Side-chain replacements in a minibinder against a Rhodococcus FAS1-like dehydratase domain

The target was a FAS1-like dehydratase domain-containing protein from Rhodococcus, possibly represented here by a single domain. Its binding site comprised a strand with exposed backbone, a neighbouring helical surface and the surrounding loops. The binder was a 67-residue miniprotein.

Target sequence: MRGDQVIGLQLPKFGLTVDRSEVVDFALSIGESRPQFTDVEAARAMGHRDVVLPPTYLFSLEFKRPEPYLAVERLGATLSSVLHAEQSFKYSATCHAGDRLDFDPRIDDYFEKSQGRLGFLRRRTTVTREGEPVATLENLVAIRWGADS

Starting binder sequence: MEEEIKGELRIKITLKDGKATVRLSGDSEILEEMKENKKELLKIVKQVAEKFGFKISENAPIIIIEE

The two are predicted to dock like this:
């Protein structure tokens, strides 16, 4: 069964300290000009300890993980077979530059539909700051298997 | 001025059939602000599509749904 190789798979955990210049660069790249995201002195004047992360930046940080496509490759799939993708971001706390964030990615499910023609791979990543949850990231991709012919 | 997240903010991006849908939900005060931040929503949709090799149809609308 294809899922036996990946269900419950612990992907390499990793941690990082959020770099201020990278947050500012990301904010500018998404057209965000508000000062709490781009100017540390303005952010501090507003009561933040440093520039604020745009919520979607955690996806970019998650992709700094080692072997980012390990589970897809273990299934014997390629990105060209992906027909459908979902990315969920659930945020419980504001993050700032200088935060130490720890990412714990794992494959929590694999299931098939259409008589095995479509495989669905789910990755869940818990993000913590000093042991406290700040976000959950989920990714689901639908893979088309050629064996359906 | 943006407040800290109080409660939960959820963003779900679905890429299918060359289209993108963004669902926003939760009970965070920044939920309303995020609905208006279309540049961030568009960028993350493109980033997710690129990372997973998904092609979005030219001129396909990005549909934002509050749940």
């Amino acid at each position: 069964m294809r899922g036996d190789q990946v269900i419950g798979l612990q992907l390499p955990k990793f941690g990082l300290t959020v770099d201020r210049s990278e947050v500012v660069d990301f904010a500018l790249s998404i057209g965000e000009s508000r000062p709490q995201f781009t100017d540390v002195e303005a952010a501090r004047a507003m009561g933040h300890r440093d520039v604020v992360l745009p919520p979607t930046y955690l996806f970019s940080l998650e992709f700094k993980r080692p072997e980012p496509y390990l589970a897809v490759e273990r299934l014997g799939a390629t990105l060209s077979s992906v027909l459908h993708a979902e990315q969920s971001f659930k945020y419980s706390a504001t993050c700032h530059a200088g935060d130490r964030l720890d990412f714990d990615p794992r494959i929590d499910d694999y299931f098939e539909k259409s008589q095995g023609r479509l495989g669905f791979l789910r990755r869940r990543t818990t993000v913590t700051r000093e042991g406290e949850p700040v976000a959950t990231l989920e990714n689901l991709v639908a893979i088309r298997w050629g064996a359906d012919s | 001025m943006e407040e800290e997240i109080k409660g939960e903010l959820r963003i779900k991006i679905t890429l299918k059939d060359g289209k993108a849908t963004v669902r926003l939900s939760g009970d965070s005060e920044i939920l309303e602000e995020m609905k208006e931040n279309k540049k961030e929503l568009l960028k993350i949709v493109k980033q997710v599509a690129e990372k997973f090799g998904f092609k979005i149809s030219e001129n396909a609308p990005i549909i934002i749904i509050e749940e």

All structures and outcomes came from prediction rather than measurement, and real binding may differ. In the starting model, the binder's first strand paired with the target strand running from Leu83 to Tyr91, while its second helix lay across target Ile30, Thr56, Phe59 and Phe63. Each trial was built on, and compared with, the current lead, initially the starting design.

1. Aspartate in place of binder Glu40 decreased predicted affinity. Glutamate had rested against target Ile30 and Thr56, hydrogen bonding to Thr56 at both side chain and backbone. Aspartate kept only Ile30, and binder Ile44 lost target Phe59 and Phe89. With the same charge but one methylene fewer, it probably fell short of Thr56.

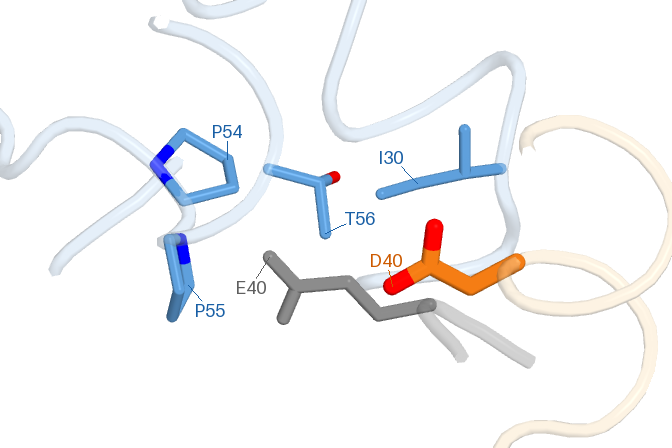
Aspartate in place of binder Glu40 near target Ile30, Pro55 and Thr56, with the old side chain gray, the new one orange and target residues blue. Each close-up shows one of several predicted models, with close polar atoms joined by dashes; only those that persist from model to model count as bonds in the text.

2. Arginine in place of binder Lys39 left the score essentially unchanged and was not kept. Both lay against target Ile30, a contact that either long aliphatic stem could presumably supply.

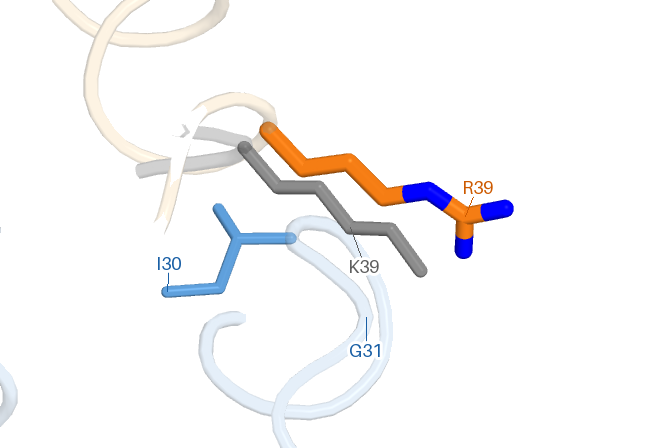
Arginine in place of binder Lys39, beside target Ile30 and Gly31.

3. Tryptophan in place of binder Asn37 was disfavored by the calculation. This loop position exchanged a hydrogen bond to target Glu32 for contact with target Pro55. Binder Ile44 also lost target Phe89, and binder Lys51 and Phe52 lost target Phe59, suggesting that the bulky indole disturbed the seating of the following helix.

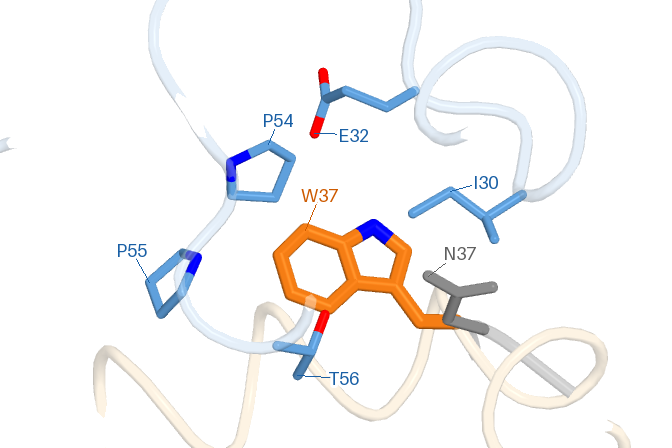
Tryptophan in place of binder Asn37 near target Glu32 and Pro55, with the old binder laid onto the new pose.

4. Valine in place of binder Met1 made no appreciable difference to predicted affinity, and the current lead stood. Methionine had only grazed target Met46 and valine found no consistent partner, so little was at stake at this terminus.

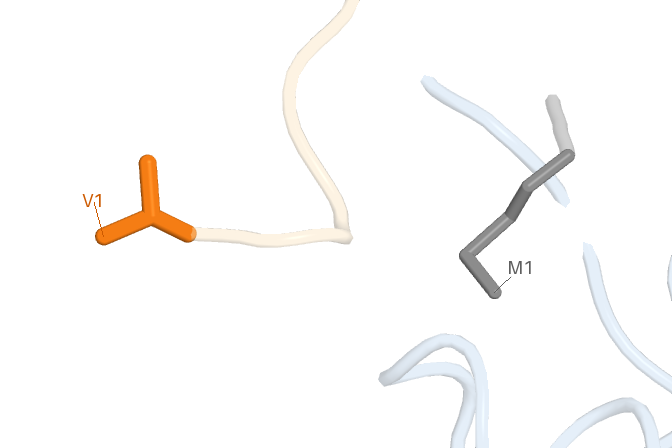
Valine in place of binder Met1, with the old binder laid onto the new pose and no target residue close enough to draw.

5. Isoleucine in place of binder Leu9 scored about equally and was not adopted. This strand position retained its backbone hydrogen bond and packing with target Tyr91. It lost target Pro55, and binder Phe52 lost target Phe59, but neither contact appeared essential.

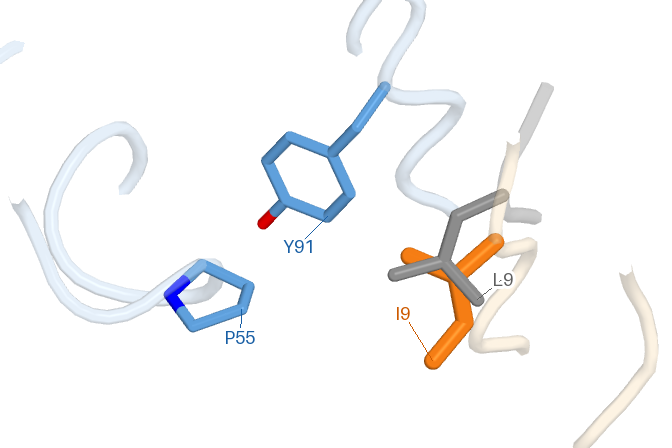
Isoleucine in place of binder Leu9, beside target Pro55 and Tyr91.

6. Proline in place of binder Met1 was neutral in the calculation, so methionine stayed. Like valine, proline made no lasting contact with the target. Binder Phe52 again parted from target Phe59 without evident cost.

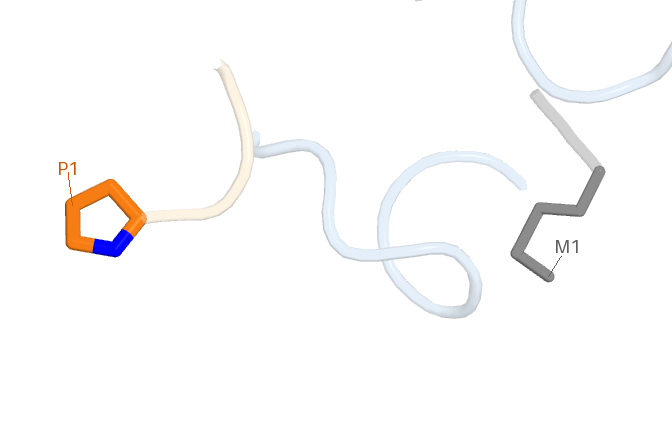
Proline in place of binder Met1, with the old binder laid onto the new pose and no target residue within drawing range.

7. Glutamine in place of binder Leu9, with methionine in place of binder Ile44, gave a poorer predicted binder. Glutamine preserved the backbone bond to target Tyr91 but not leucine's packing against that ring and target Pro55. Methionine held target Thr56 while losing Phe59 and Phe89. A new contact between binder Lys12 and target Ser88 did not compensate. Both replacements gave up hydrophobic packing, so either could have been responsible.

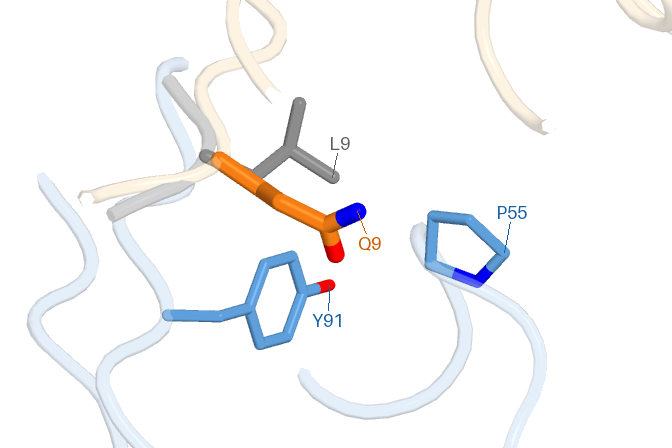
Glutamine in place of binder Leu9, beside target Pro55 and Tyr91.

8. Proline in place of binder Asp17 left predicted affinity about level and was set aside. Both residues merely brushed target Leu83 from a loop. Elsewhere, binder Glu3 gained packing and a backbone-directed hydrogen bond with target His48, while binder Phe52 lost target Phe59, to no net effect.

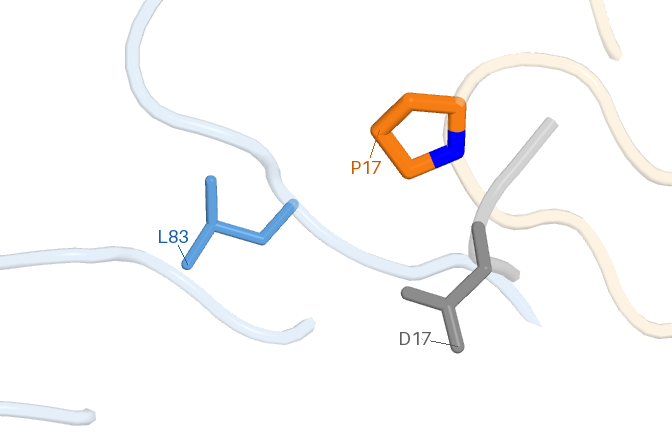
Proline in place of binder Asp17, near target Leu83.

9. Glycine in place of binder Glu4 was superior by the score, and this design became the current lead. Glutamate had made marginal contact with target Thr94, and glycine was similarly peripheral to target His48 and Thr94. Binder Lys12 gained target Ser88, as it had in trial 7. These contacts did not explain the result, although added flexibility or the removal of a charge may have helped the terminal loop settle.

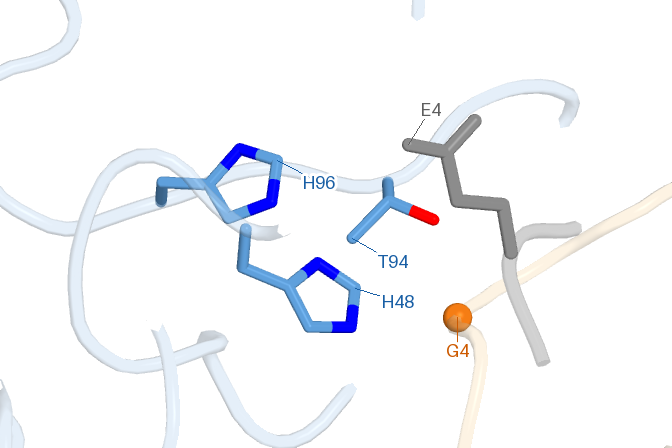
Glycine in place of binder Glu4, near target His48, Thr94 and His96.

10. Isoleucine in place of binder Arg10, with histidine in place of binder Lys51, was inferior by the score. Isoleucine kept contact with target Lys90 while removing the adjacent like charge. Histidine retained target Phe63 and the backbone hydrogen bond to target Tyr69, and now also lay against Tyr69, but it lost target Phe59. Binder Gln47 and Phe52 lost Phe59 too, and Phe52 lost Phe63. Poorer coverage of these rings may have outweighed any electrostatic relief, though neither replacement was tested alone.

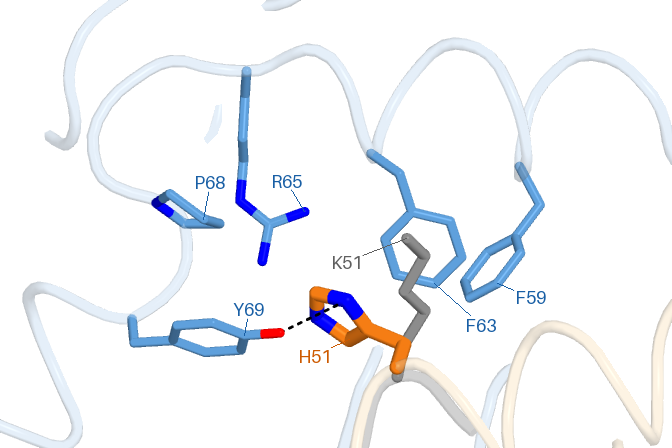
Histidine in place of binder Lys51, among target Phe59, Phe63 and Tyr69.

11. Valine in place of binder Ile44 produced no clear change in predicted affinity and was not carried forward. The smaller side chain kept target Thr56 and Phe59 but no longer reached Phe89. The pose shifted: binder Gly7 took over from Leu9 in pairing with target Tyr91, and binder Ile5 and Lys6 gained target Pro55 and Ala93, respectively. Binder Leu9 lost Pro55, and binder Glu8 lost its salt bridge to target Lys90. The gains and losses apparently balanced.

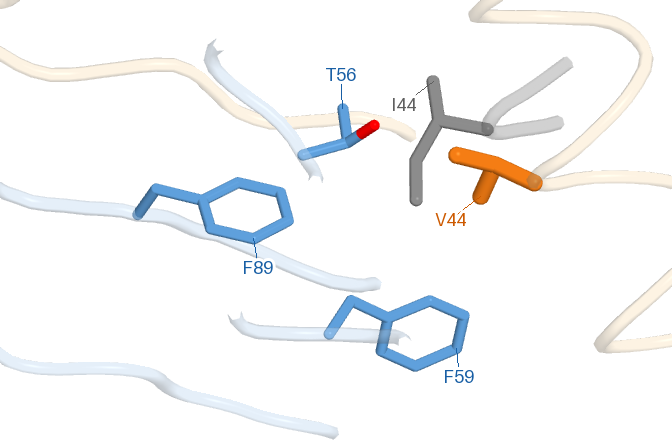
Valine in place of binder Ile44, facing target Thr56, Phe59 and Phe89.

12. Histidine in place of binder Ile44 increased predicted affinity, making this design the current lead. Histidine maintained contact with target Thr56, Phe59 and Phe89 and added Gln87. The pose shifted much as it had with valine, with binder Gly7 pairing with target Tyr91 and Ile5 taking over Pro55 from Leu9, which now paired with target Phe89. The salt bridge from binder Glu8 to target Lys90 was again lost. Since a similar shift had brought valine no advantage, the gain plausibly came from the imidazole, a flat, polar ring suited to a pocket lined by aromatic rings and an amide.

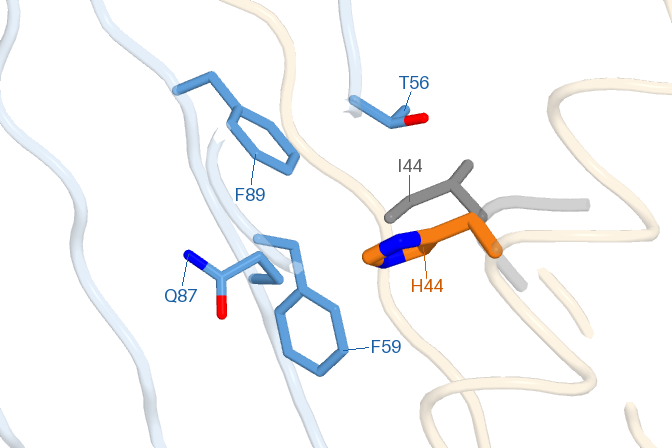
Histidine in place of binder Ile44, among target Thr56, Phe59, Gln87 and Phe89.

13. Valine in place of binder Ile5, with tyrosine in place of binder Phe52, was favored by the calculation, and both entered the current lead. Valine kept target Pro55, Tyr91 and the backbone hydrogen bond to Thr94, and added Phe37. Tyrosine kept target Val82 and Val141, added Phe63 and hydrogen bonded to Asn139, as its hydroxyl allowed. The backbones of binder Met1 and Glu2 also formed hydrogen bonds to target Gln36 and His48, respectively. Either replacement could have contributed, and their shares remained unresolved.

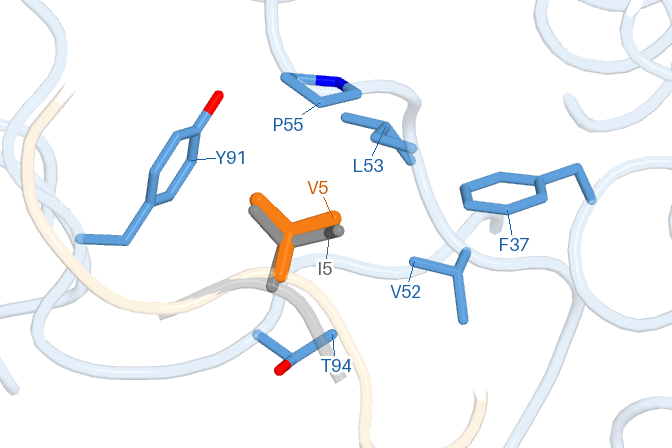
Valine in place of binder Ile5, near target Phe37, Pro55, Tyr91 and Thr94.

14. Valine in place of binder Leu9, with aspartate in place of binder Ile13, was strongly disfavored by the calculation. Leu9 had paired through its backbone with target Phe89, and Ile13 had made backbone hydrogen bonds with target His84 and Ala85. The new complex could not be modelled reliably, leaving no contacts to interpret. A charge within the pairing strand was a plausible cause, but the two effects were not separated.

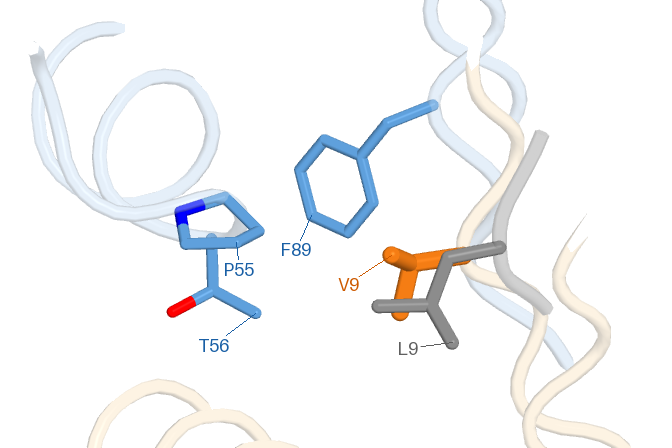
Valine in place of binder Leu9, near target Pro55, Thr56 and Phe89.

15. Lysine in place of binder Ile13 gave a far poorer predicted binder. Again the model found no dependable arrangement, this time after a single replacement. Because isoleucine's bonds to target His84 and Ala85 involved its backbone, its side chain probably acted indirectly. A β-branched hydrophobic residue favors strand geometry and can support the binder's core, roles that neither lysine nor aspartate would fill well.

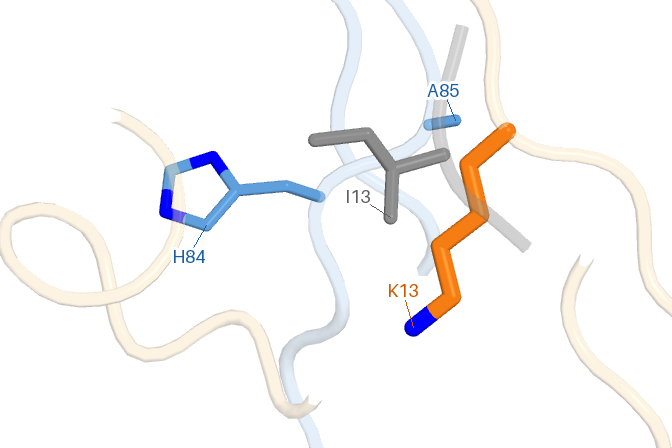
Lysine in place of binder Ile13, beside target His84 and Ala85.

16. Alanine in place of binder Val48 was about equivalent by the score, and valine was retained. Alanine still touched target Phe59. Binder Tyr52 gained target Phe59 and Ala85 while binder Lys51 lost Phe59, suggesting that neighbouring residues adjusted to the vacated space.

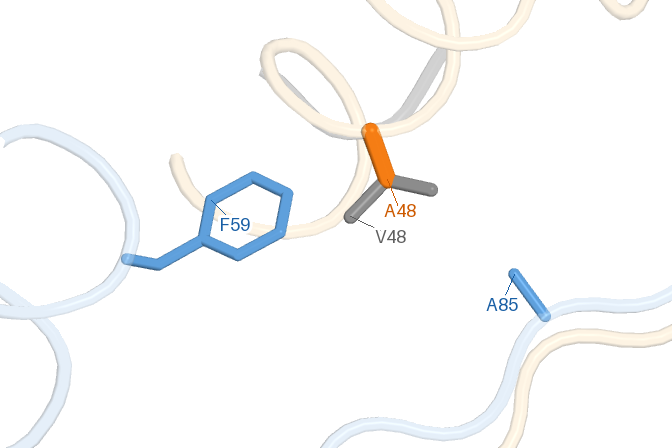
Alanine in place of binder Val48, near target Phe59 and Ala85.

17. Methionine in place of binder Gln47 was neither favored nor disfavored, leaving the current lead unchanged. Both lay against target Phe59. Methionine exchanged a hydrogen bond to target Ser60 for hydrophobic contact with target Phe26, apparently an even trade.

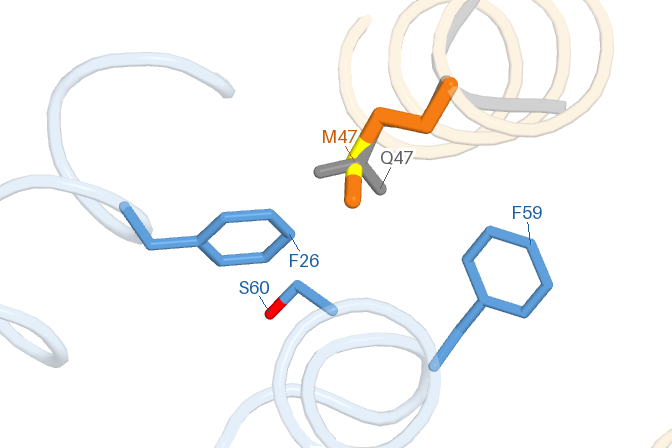
Methionine in place of binder Gln47, near target Phe26, Phe59 and Ser60.

18. Aspartate in place of binder Glu3 had little effect on predicted affinity and was not retained. Both acids only skimmed target His48 and Thr94. Shortening probably mattered less here than at binder position 40 because no steady hydrogen bond depended on it.

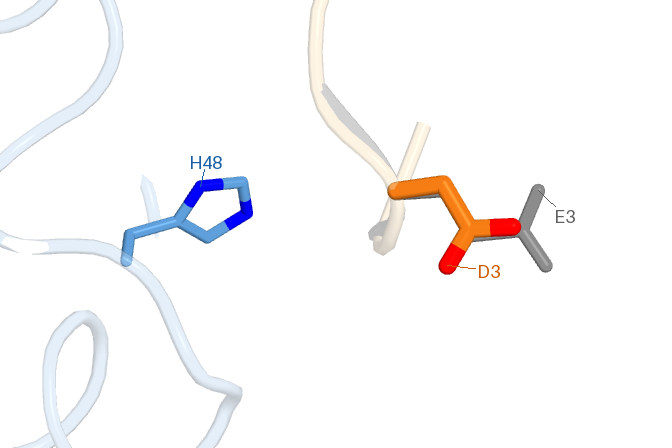
Aspartate in place of binder Glu3, near target His48.

The best design overall was that of trial 13, which carried Gly4, Val5, His44 and Tyr52. It was a far better predicted binder than the starting design, and its interface was modelled with confidence.

Final binder sequence: MEEGVKGELRIKITLKDGKATVRLSGDSEILEEMKENKKELLKHVKQVAEKYGFKISENAPIIIIEE

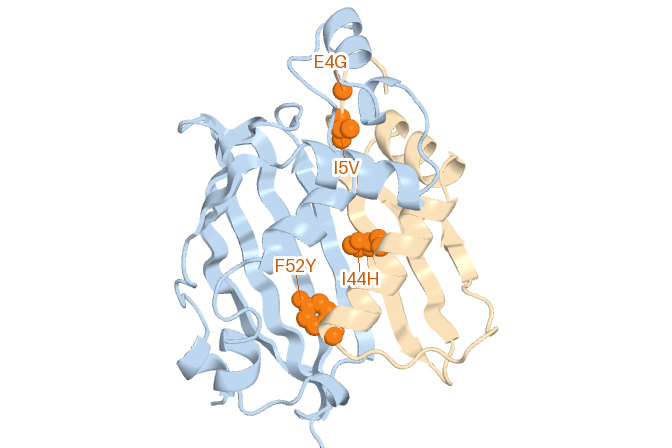
The whole final complex, with the target pale blue, the binder pale orange and side chains that differ from the start as orange spheres.

The predictions favored a binder whose residues 7 to 15 paired, backbone to backbone, with the target strand from Tyr91 to Leu83, with isoleucine retained at binder position 13. Ahead of this strand they favored glycine at position 4, and the final design fitted a compact hydrophobic residue at position 5 against target Phe37, Pro55 and Tyr91.

On the binder's second helix, the predictions favored glutamate at position 40, long enough to hydrogen bond with target Thr56, and histidine at position 44, between target Thr56, Phe59, Gln87 and Phe89. Tyrosine at position 52, supported only jointly with Val5, offered a ring for target Phe63, Val82 and Val141 and a hydrogen bond for Asn139. Binder positions 1, 3, 17, 39, 47 and 48 tolerated the alternatives tried. The calculations argued against a charge at position 13, a shorter acid at 40, a bulky ring at 37, and combinations that stripped much of the packing from target Phe59 and its aromatic neighbours.